A binder at this site has to cover oily side chains while accommodating the charges around them. The target, a RelE/ParE family toxin of a type II toxin-antitoxin system from Pirellulaceae, presents a largely helical surface where leucine, phenylalanine and tyrosine lie beside acidic residues, histidine and arginine.

Target sequence: MNYRFHPEAESELHEAYDYYEAKREGLGGRFGEAFREALARVLQRPLAWGLLEAPYRLCRLKRFPYGILYEPREEEVIIVAVMHLHRGPGYWKDRVGPQ

Starting nanobody: QVQLQESGGGLVQAGGSLTLSCAVSGLTGPIHAMGWFRQAPGKEREFVAAIEVVLETTYYTDSVKGRFTISRDNAKNTVFLQMNSLKPEDTAVYYCAASLGSSLRRFTRPANVDYWGQGTQVTVSS

The two are predicted to dock like this:
């Protein structure tokens, strides 16, 4: 299964990595590992994870308060957000829709 | 401030191997991509290989795929390029490259690189 990032989601990934590495040397690497493992779960079974708001789904990272918000499509997965789970609901909706 | 130091270049016969290394020092922020470009005489600098730090995905230009391998030592902020089955057309100055910050750029274009090394000459004799 192929995937691609919304530009703002890719920025969020890097910002989260940078945040954890600044907290403690090596912690950004552990965040990266957790992200890759969650992404692998999404790509292996794109329809297995919780439906947040159709068609968008959320797959949570282990050990970090983040999730992969994505849209499964026929030939690819679109990563819409690398979402901190305590952010307000729907902040990502401006990235999608009729605009 | 940020310095990229290449090593490992030299003269090698066709079919031979070389390993390039690039050490990064003076970082004031995180690196999100590292890689290698090369420039042959009279040609533009072209992409060779890259590794994305968070996803750990690797990319190669078609002409080196299967022959070159990029890898990274996270503990030392060092990137390596293992070059096998070298051909005369691989002769070039090889530049280490890095991208910083939160901006997401396509690393394969020279205009999107934030930092360059000084370059190391690789010469492949026939």
């Amino acid at each position: 299964m192929n995937y691609r990032f919304h530009p703002e989601a890719e920025s969020e990934l890097h910002e989260a990595y940078d945040y954890y590495e600044a907290k403690r040397e090596g912690l950004g690497g552990r965040f990266g590992e957790a992200f890759r493992e969650a992404l692998a779960r999404v790509l292996q079974r794109p329809l297995a994870w919780g439906l947040l708001e159709a068609p968008y789904r959320l797959c949570r990272l282990k050990r970090f308060p983040y999730g992969i918000l994505y849209e499964p499509r026929e030939e690819e997965v679109i990563i819409v957000a690398v979402m901190h789970l305590h952010r307000g609901p729907g902040y990502w909706k401006d990235r999608v829709g009729p605009q | 401030q940020v310095q990229l130091q290449e090593s490992g270049g030299g003269l090698v016969q066709a079919g031979g191997s070389l390993t390039l290394s690039c050490a990064v020092s003076g970082l004031t922020g995180p690196i999100h991509a590292m890689g290698w470009f090369r420039q042959a005489p009279g040609k533009e600098r072209e992409f060779v290989a890259a590794i994305e730090v968070v996803l750990e995905t690797t990319y190669y230009t078609d002409s080196v795929k299967g022959r070159f391998t990029i890898s990274r030592d996270n503990a030392k902020n060092t990137v390596f390029l293992q070059m096998n089955s070298l051909k005369p057309e691989d002769t070039a100055v090889y530049y280490c490259a890095a991208s910083l910050g939160s901006s997401l750029r396509r690393f394969t274009r020279p205009a999107n690189v934030d930092y360059w090394g000084q370059g190391t000459q690789v010469t492949v004799s026939s």

All structures and binding effects here are computed estimates, untested by experiment. Numbering is sequential along each chain, with no antibody scheme. Each round changes the parent sequence, the best binder so far, and residues belong to the binder unless marked as the target's.

Problem: Is changing Val54 to His and Leu55 to Ile likely to strengthen binding?

Solution: No, it probably weakens it greatly, and the parent stays. In CDR2, Val54 rests against target Leu13 and Tyr17 and makes a backbone hydrogen bond to target Arg36, while Leu55 meets target Phe5, Leu13 and Phe35. The variant cannot be placed reliably, perhaps because this hydrophobic fit is disturbed.

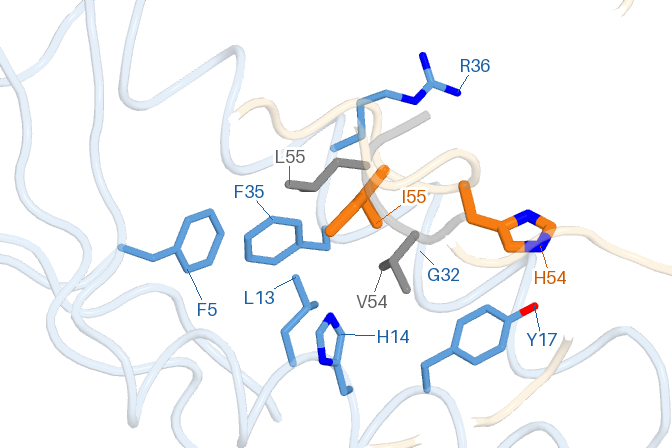
Val54 to His and Leu55 to Ile near target Leu13, Tyr17 and Phe35, with old side chains gray, new ones orange and target residues blue. Each close-up shows one of several predicted models, with close polar atoms joined by dashes; the discussion ignores those that don't recur across predictions.

Problem: Would swapping the parent for a variant with His32 to Arg and Glu56 to Leu improve our binder?

Solution: Yes, an improvement is predicted, and both changes carry forward. In CDR1, Arg32 still lies against target His14 and replaces a hydrogen bond to target Asp18 with a salt bridge. Leu56 gives up a salt bridge to target Arg36 but stays against it, plausibly along its hydrocarbon stem. Ser102 in CDR3 also gains a hydrogen bond to target Glu10. Either change could supply the benefit.

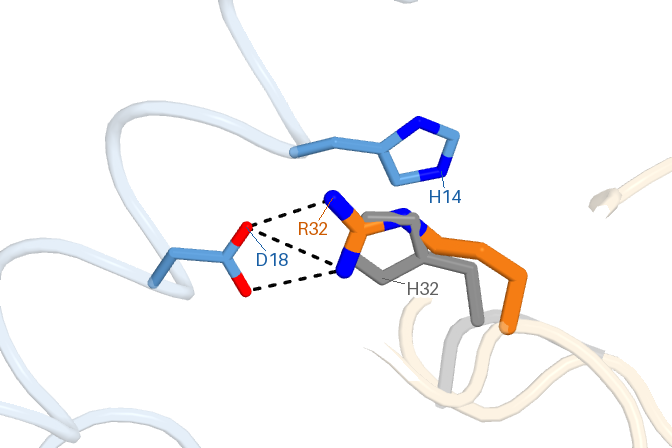
His32 to Arg beside target His14 and Asp18.

Problem: With Arg32 to Ser and Leu55 to Met, does the variant bind less or more avidly than the parent?

Solution: Far less avidly, by prediction, and no dependable pose emerges. Serine cannot form the salt bridge to target Asp18, and flexible methionine may fit the hydrophobic patch less snugly than leucine.

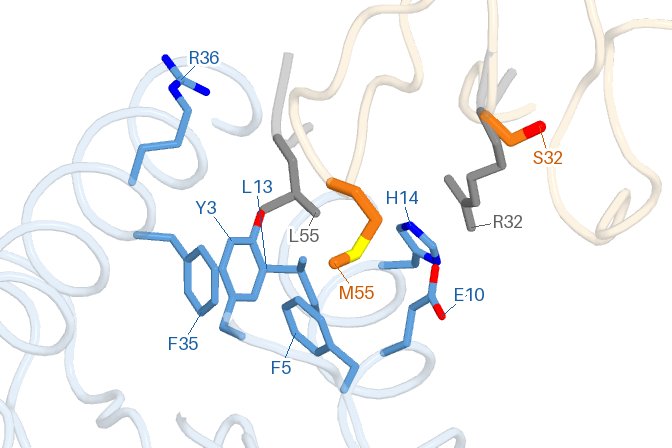
Arg32 to Ser and Leu55 to Met, overlaid on the parent's pose, near target Phe5, His14 and Phe35.

Problem: Does changing Pro30 to Val and Leu55 to Phe tend to improve or spoil binding?

Solution: It is expected to spoil it badly, leaving the binder's placement uncertain. Pro30 only grazes target Asp18, whereas Leu55 nestles among hydrophobic side chains. A phenyl ring might crowd them, though the two changes cannot be separated.

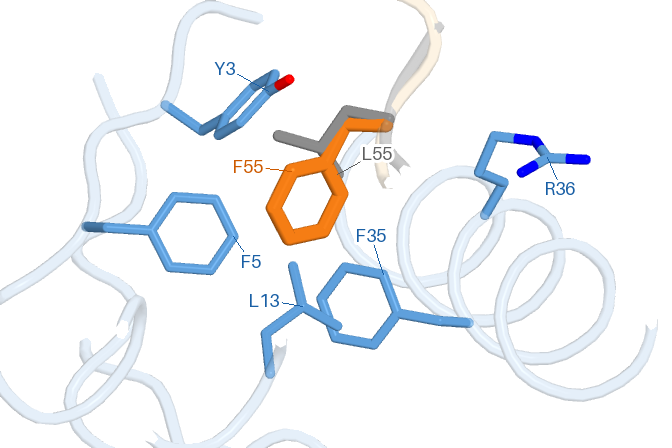
Leu55 to Phe, overlaid on the parent's pose, near target Phe5, Leu13 and Phe35.

Problem: Does changing Val54 to Tyr and Leu55 to Ile disrupt association with the target?

Solution: Yes, modelled association is severely disrupted, with no trustworthy pose. Tyrosine may be too large for valine's place against target Leu13 and Tyr17, while isoleucine branches closer to the backbone than leucine and presents a different shape.

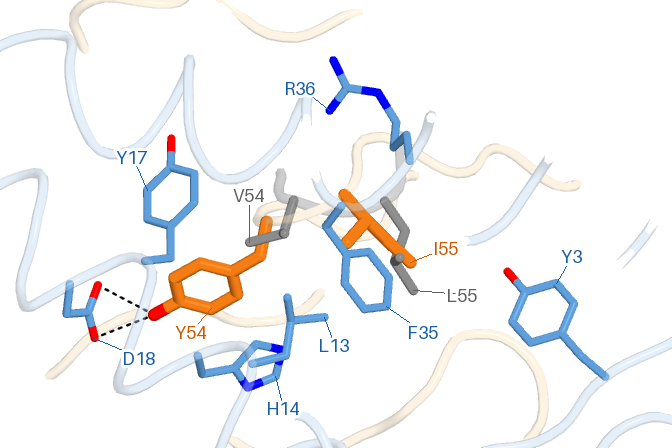
Val54 to Tyr and Leu55 to Ile near target Leu13, Tyr17 and Phe35.

Problem: Is changing Pro30 to Val and Leu55 to Pro likely to strengthen binding?

Solution: No, it probably weakens it sharply, and the complex is too uncertain to read. Proline lacks leucine's reach toward target Phe5 and Phe35, and its ring could also distort the CDR2 backbone. Val30's own effect remains unknown.

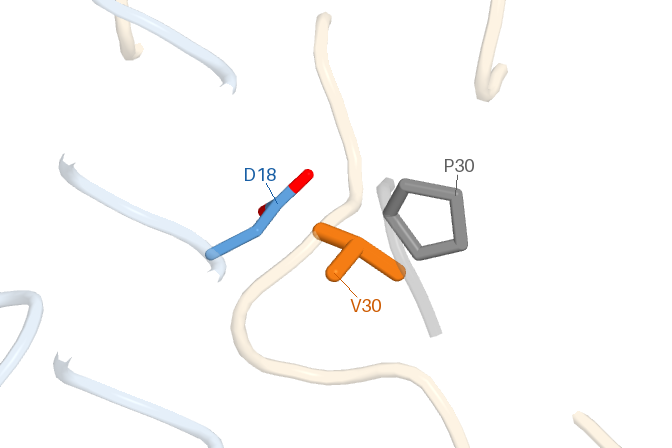
Pro30 to Val, overlaid on the parent's pose, beside target Asp18.

Problem: Would adopting Arg32 to Lys and Glu52 to His improve our binder?

Solution: No, a large setback is predicted, without a reliable binding geometry. In the parent, Arg32 pairs with target Asp18 and Glu52 hydrogen-bonds to target His14. Lysine keeps the charge but lacks arginine's flat, branched head, and histidine removes the carboxylate at 52. Either loss could matter.

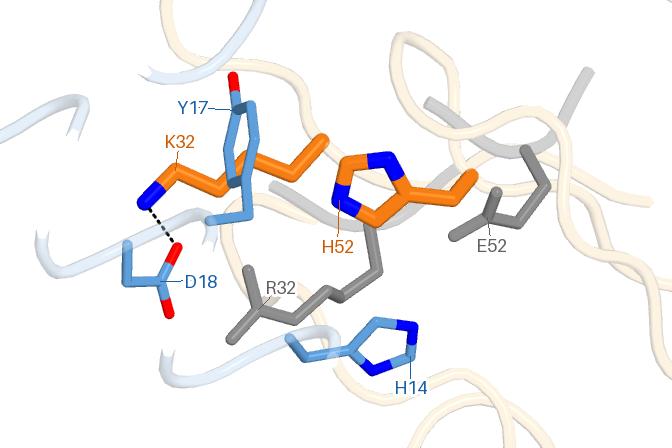
Arg32 to Lys and Glu52 to His near target His14, Tyr17 and Asp18.

Problem: With Leu56 to Phe and Ser102 to Arg, does the nanobody bind less or more avidly?

Solution: Less avidly, as modelled. Phe56 still leans on target Arg36. Arg102 lies against target Glu10 and His14, but serine's hydrogen bond to that glutamate disappears and no salt bridge replaces it. A small, well-placed hydroxyl may serve better here than an opposite charge.

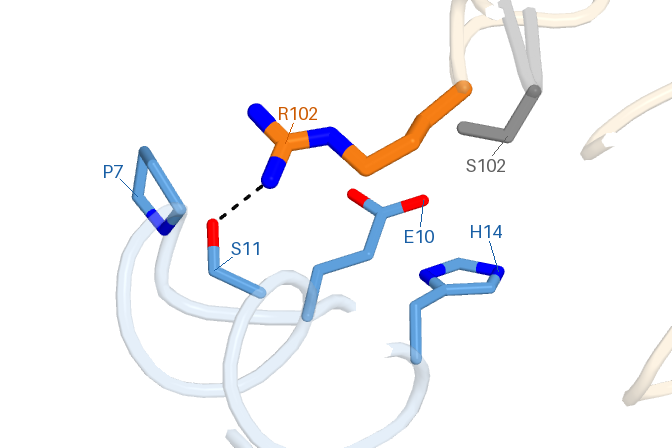
Ser102 to Arg near target Glu10 and His14.

Problem: Does changing Arg32 to His and Glu52 to Asp tend to improve or spoil binding?

Solution: It tends to spoil predicted binding. His32 returns from a salt bridge to a hydrogen bond with target Asp18. The shorter Asp52 retains the hydrogen bond to target His14 but sits near target Glu10, where the negative charges probably repel.

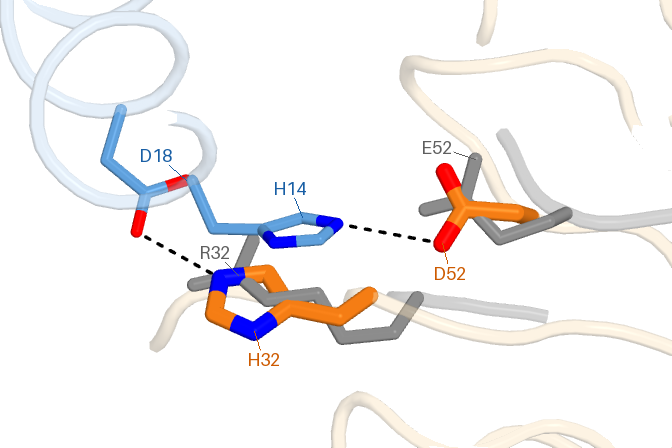
Arg32 to His and Glu52 to Asp beside target His14 and Asp18.

Problem: Does changing Gly29 to Arg and Val53 to Ile disrupt association?

Solution: No, computed association is promoted, and both changes join the parent sequence. Val53, which met target Tyr17 in the starting design, has no steady contact in the parent, and the larger isoleucine just brushes that ring. Position 29 has no consistent partner before or after, so the contacts explain little of the gain.

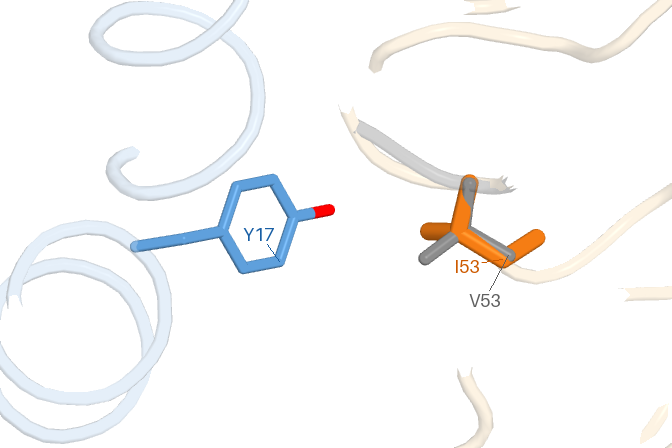
Val53 to Ile beside target Tyr17.

Problem: Is changing Pro30 to Gly and Leu100 to Thr likely to strengthen binding?

Solution: Yes, that is the prediction, and both are kept. Glycine retains only a trace of proline's contact with target Asp18, but Arg29 now settles against that aspartate. Target His14 gains contact with Val54 and recovers its hydrogen bond with Glu52, which had lapsed in the parent. Glycine's flexibility may let CDR1 rearrange. Position 100 in CDR3 makes no steady contact in either form, although it could act indirectly.

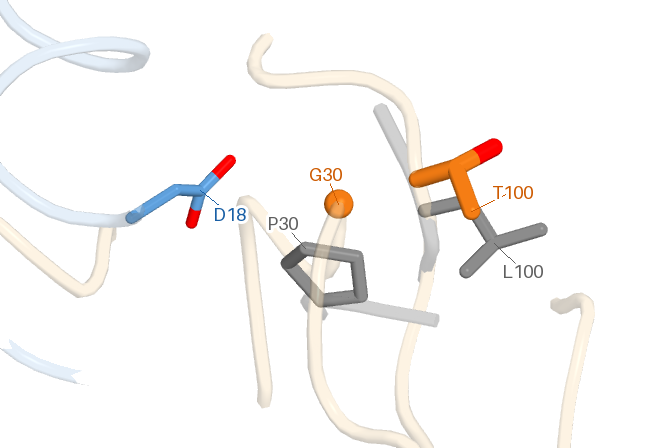
Pro30 to Gly and Leu100 to Thr, with target Asp18.

Problem: Would swapping the parent for a variant with Arg29 to Asn and Gly30 to Tyr improve our binder?

Solution: No, a setback is expected. In the parent, Arg29 forms a salt bridge with target Glu15 and rests on target Asp18. Short, neutral asparagine does neither, and Tyr30, like glycine, only skims the aspartate. This acidic stretch seems to suit a long, positive side chain.

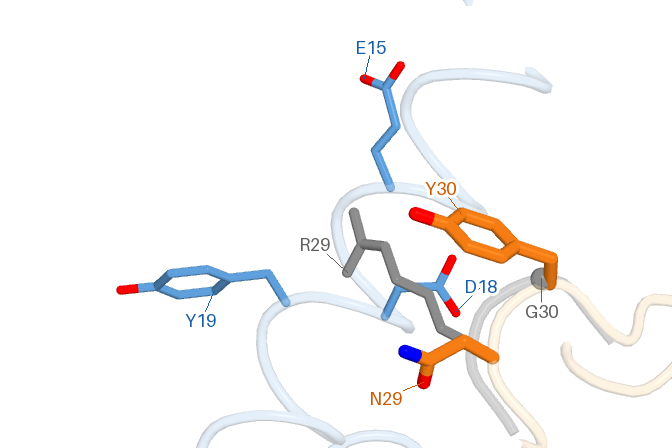
Arg29 to Asn and Gly30 to Tyr near target Glu15, Asp18 and Tyr19.

Problem: With Ile53 to Leu and Leu56 to Met, is binding less or more avid?

Solution: Less avid, by prediction. Ile53 now sits against target Tyr17, which Leu53 scarcely reaches. Met56 preserves the contact with target Arg36, but Glu52 and Val54 lose their interactions with target His14. Even conservative hydrophobic changes can apparently unsettle their neighbours.

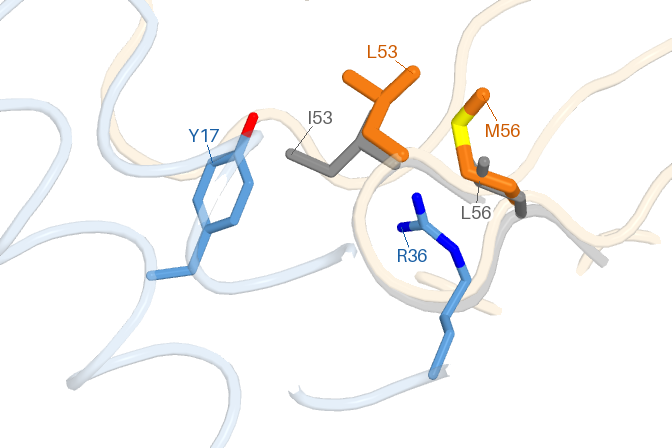
Ile53 to Leu and Leu56 to Met beside target Tyr17 and Arg36.

Problem: Does changing Val54 to Glu and Leu56 to Trp tend to improve or spoil binding?

Solution: It is predicted to spoil it severely, and no credible pose remains. Glutamate brings a charge to where valine meets target Leu13, His14 and Tyr17, and shedding its water there would probably be costly. Tryptophan may also crowd target Arg36.

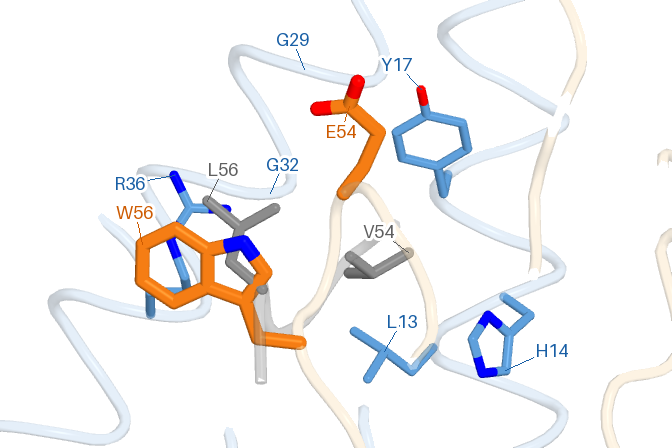
Val54 to Glu and Leu56 to Trp near target Leu13, Tyr17 and Arg36.

Problem: Does changing Ile53 to Tyr and Thr57 to Ser disrupt association?

Solution: Yes, modelled association suffers. Tyr53 contacts target Tyr17, as isoleucine does, while Ser57, lacking threonine's methyl group, loses a faint touch on target Tyr3. These small differences do not clearly explain the decline.

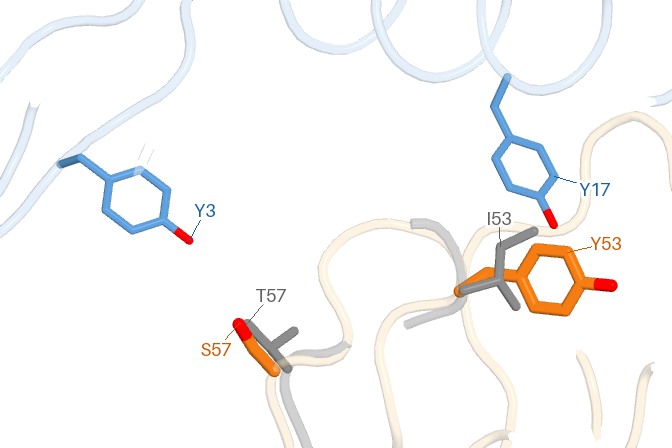
Ile53 to Tyr and Thr57 to Ser near target Tyr3 and Tyr17.

Problem: Is changing Leu55 to Ile and Leu56 to Arg likely to strengthen binding?

Solution: No, it probably weakens it. Ile55 keeps target Phe5 and Leu13 but loses target Phe35, and Arg56 lies against target Arg36, bringing positive charges together. Because Ile55 permits a pose here, the steeper falls seen with it earlier may owe much to the accompanying changes at 54.

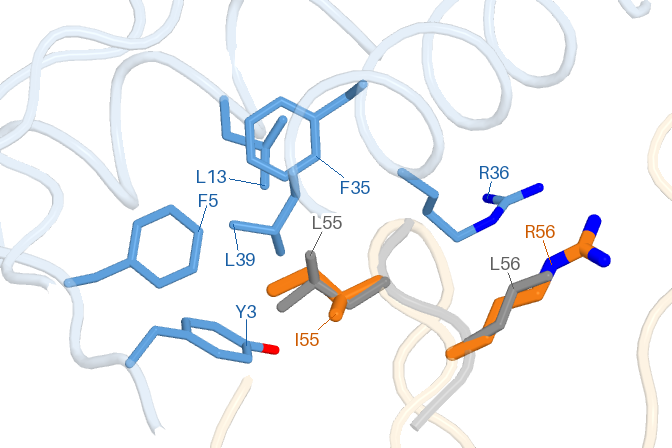
Leu55 to Ile and Leu56 to Arg near target Phe5, Leu13, Phe35 and Arg36.

Problem: Would adopting Leu55 to Trp and Ser102 to Leu improve our binder?

Solution: No, a major setback is predicted, with no convincing placement. Tryptophan may overfill the space by target Phe5, Leu13 and Phe35, and Leu102 has no hydroxyl to offer target Glu10.

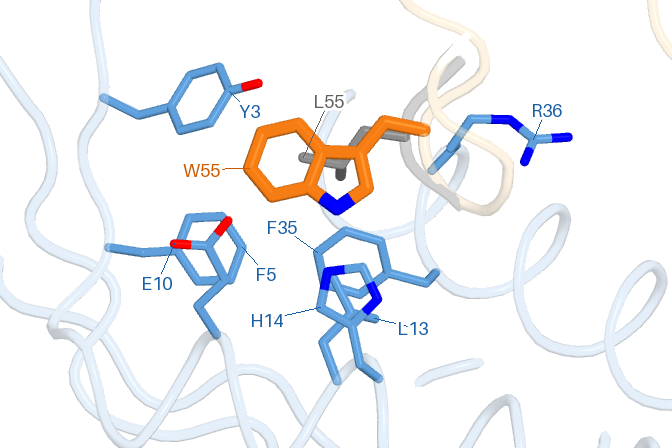
Leu55 to Trp near target Phe5, Leu13 and Phe35.

Problem: With Gly30 to Pro and Leu56 to Glu, does the variant bind less or more avidly?

Solution: Less avidly, as computed. These reversions restore Pro30's fuller contact with target Asp18 and Glu56's salt bridge with target Arg36. However, Arg29 leaves target Asp18, Ile53 leaves target Tyr17, and Glu52 loses its hydrogen bond to target His14. The losses elsewhere appear to outweigh the local gains.

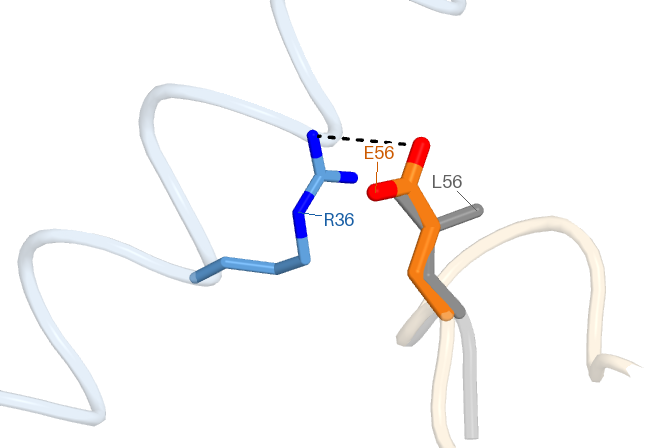
Leu56 to Glu beside target Arg36.

The best design combines Gly29 to Arg, Pro30 to Gly, His32 to Arg, Val53 to Ile, Glu56 to Leu and Leu100 to Thr. It is predicted to be far better than the starting nanobody, with moderate confidence in the modelled interface.

Final sequence: QVQLQESGGGLVQAGGSLTLSCAVSGLTRGIRAMGWFRQAPGKEREFVAAIEIVLLTTYYTDSVKGRFTISRDNAKNTVFLQMNSLKPEDTAVYYCAASTGSSLRRFTRPANVDYWGQGTQVTVSS

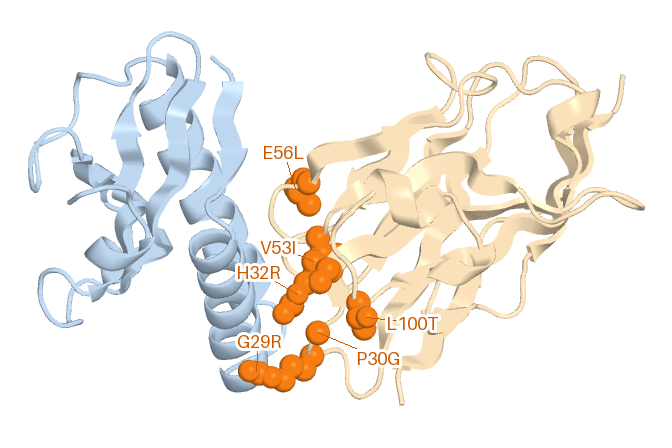
The final complex, with the target pale blue, the binder pale orange and side chains that differ from the start as orange spheres.

The predictions favor a compact hydrophobic centre in CDR2: Ile53 on target Tyr17, Val54 on target Leu13, His14 and Tyr17, Leu55 on target Phe5, Leu13 and Phe35, and Leu56 along target Arg36. Every variant replacing Val54 or Leu55 fares worse, although each carries a second change.

Around that centre, they favor arginines at 29 and 32 to pair with target Glu15 and Asp18, flexible glycine at 30, glutamate at 52 for target His14, and serine at 102 for target Glu10. Framework residues Arg72 and Asn77, never varied, add hydrogen bonds to target Tyr17 and Glu21. The predictions argue against aromatic bulk at 53 through 56, a charge at 54, and like charges close to target Glu10 or Arg36.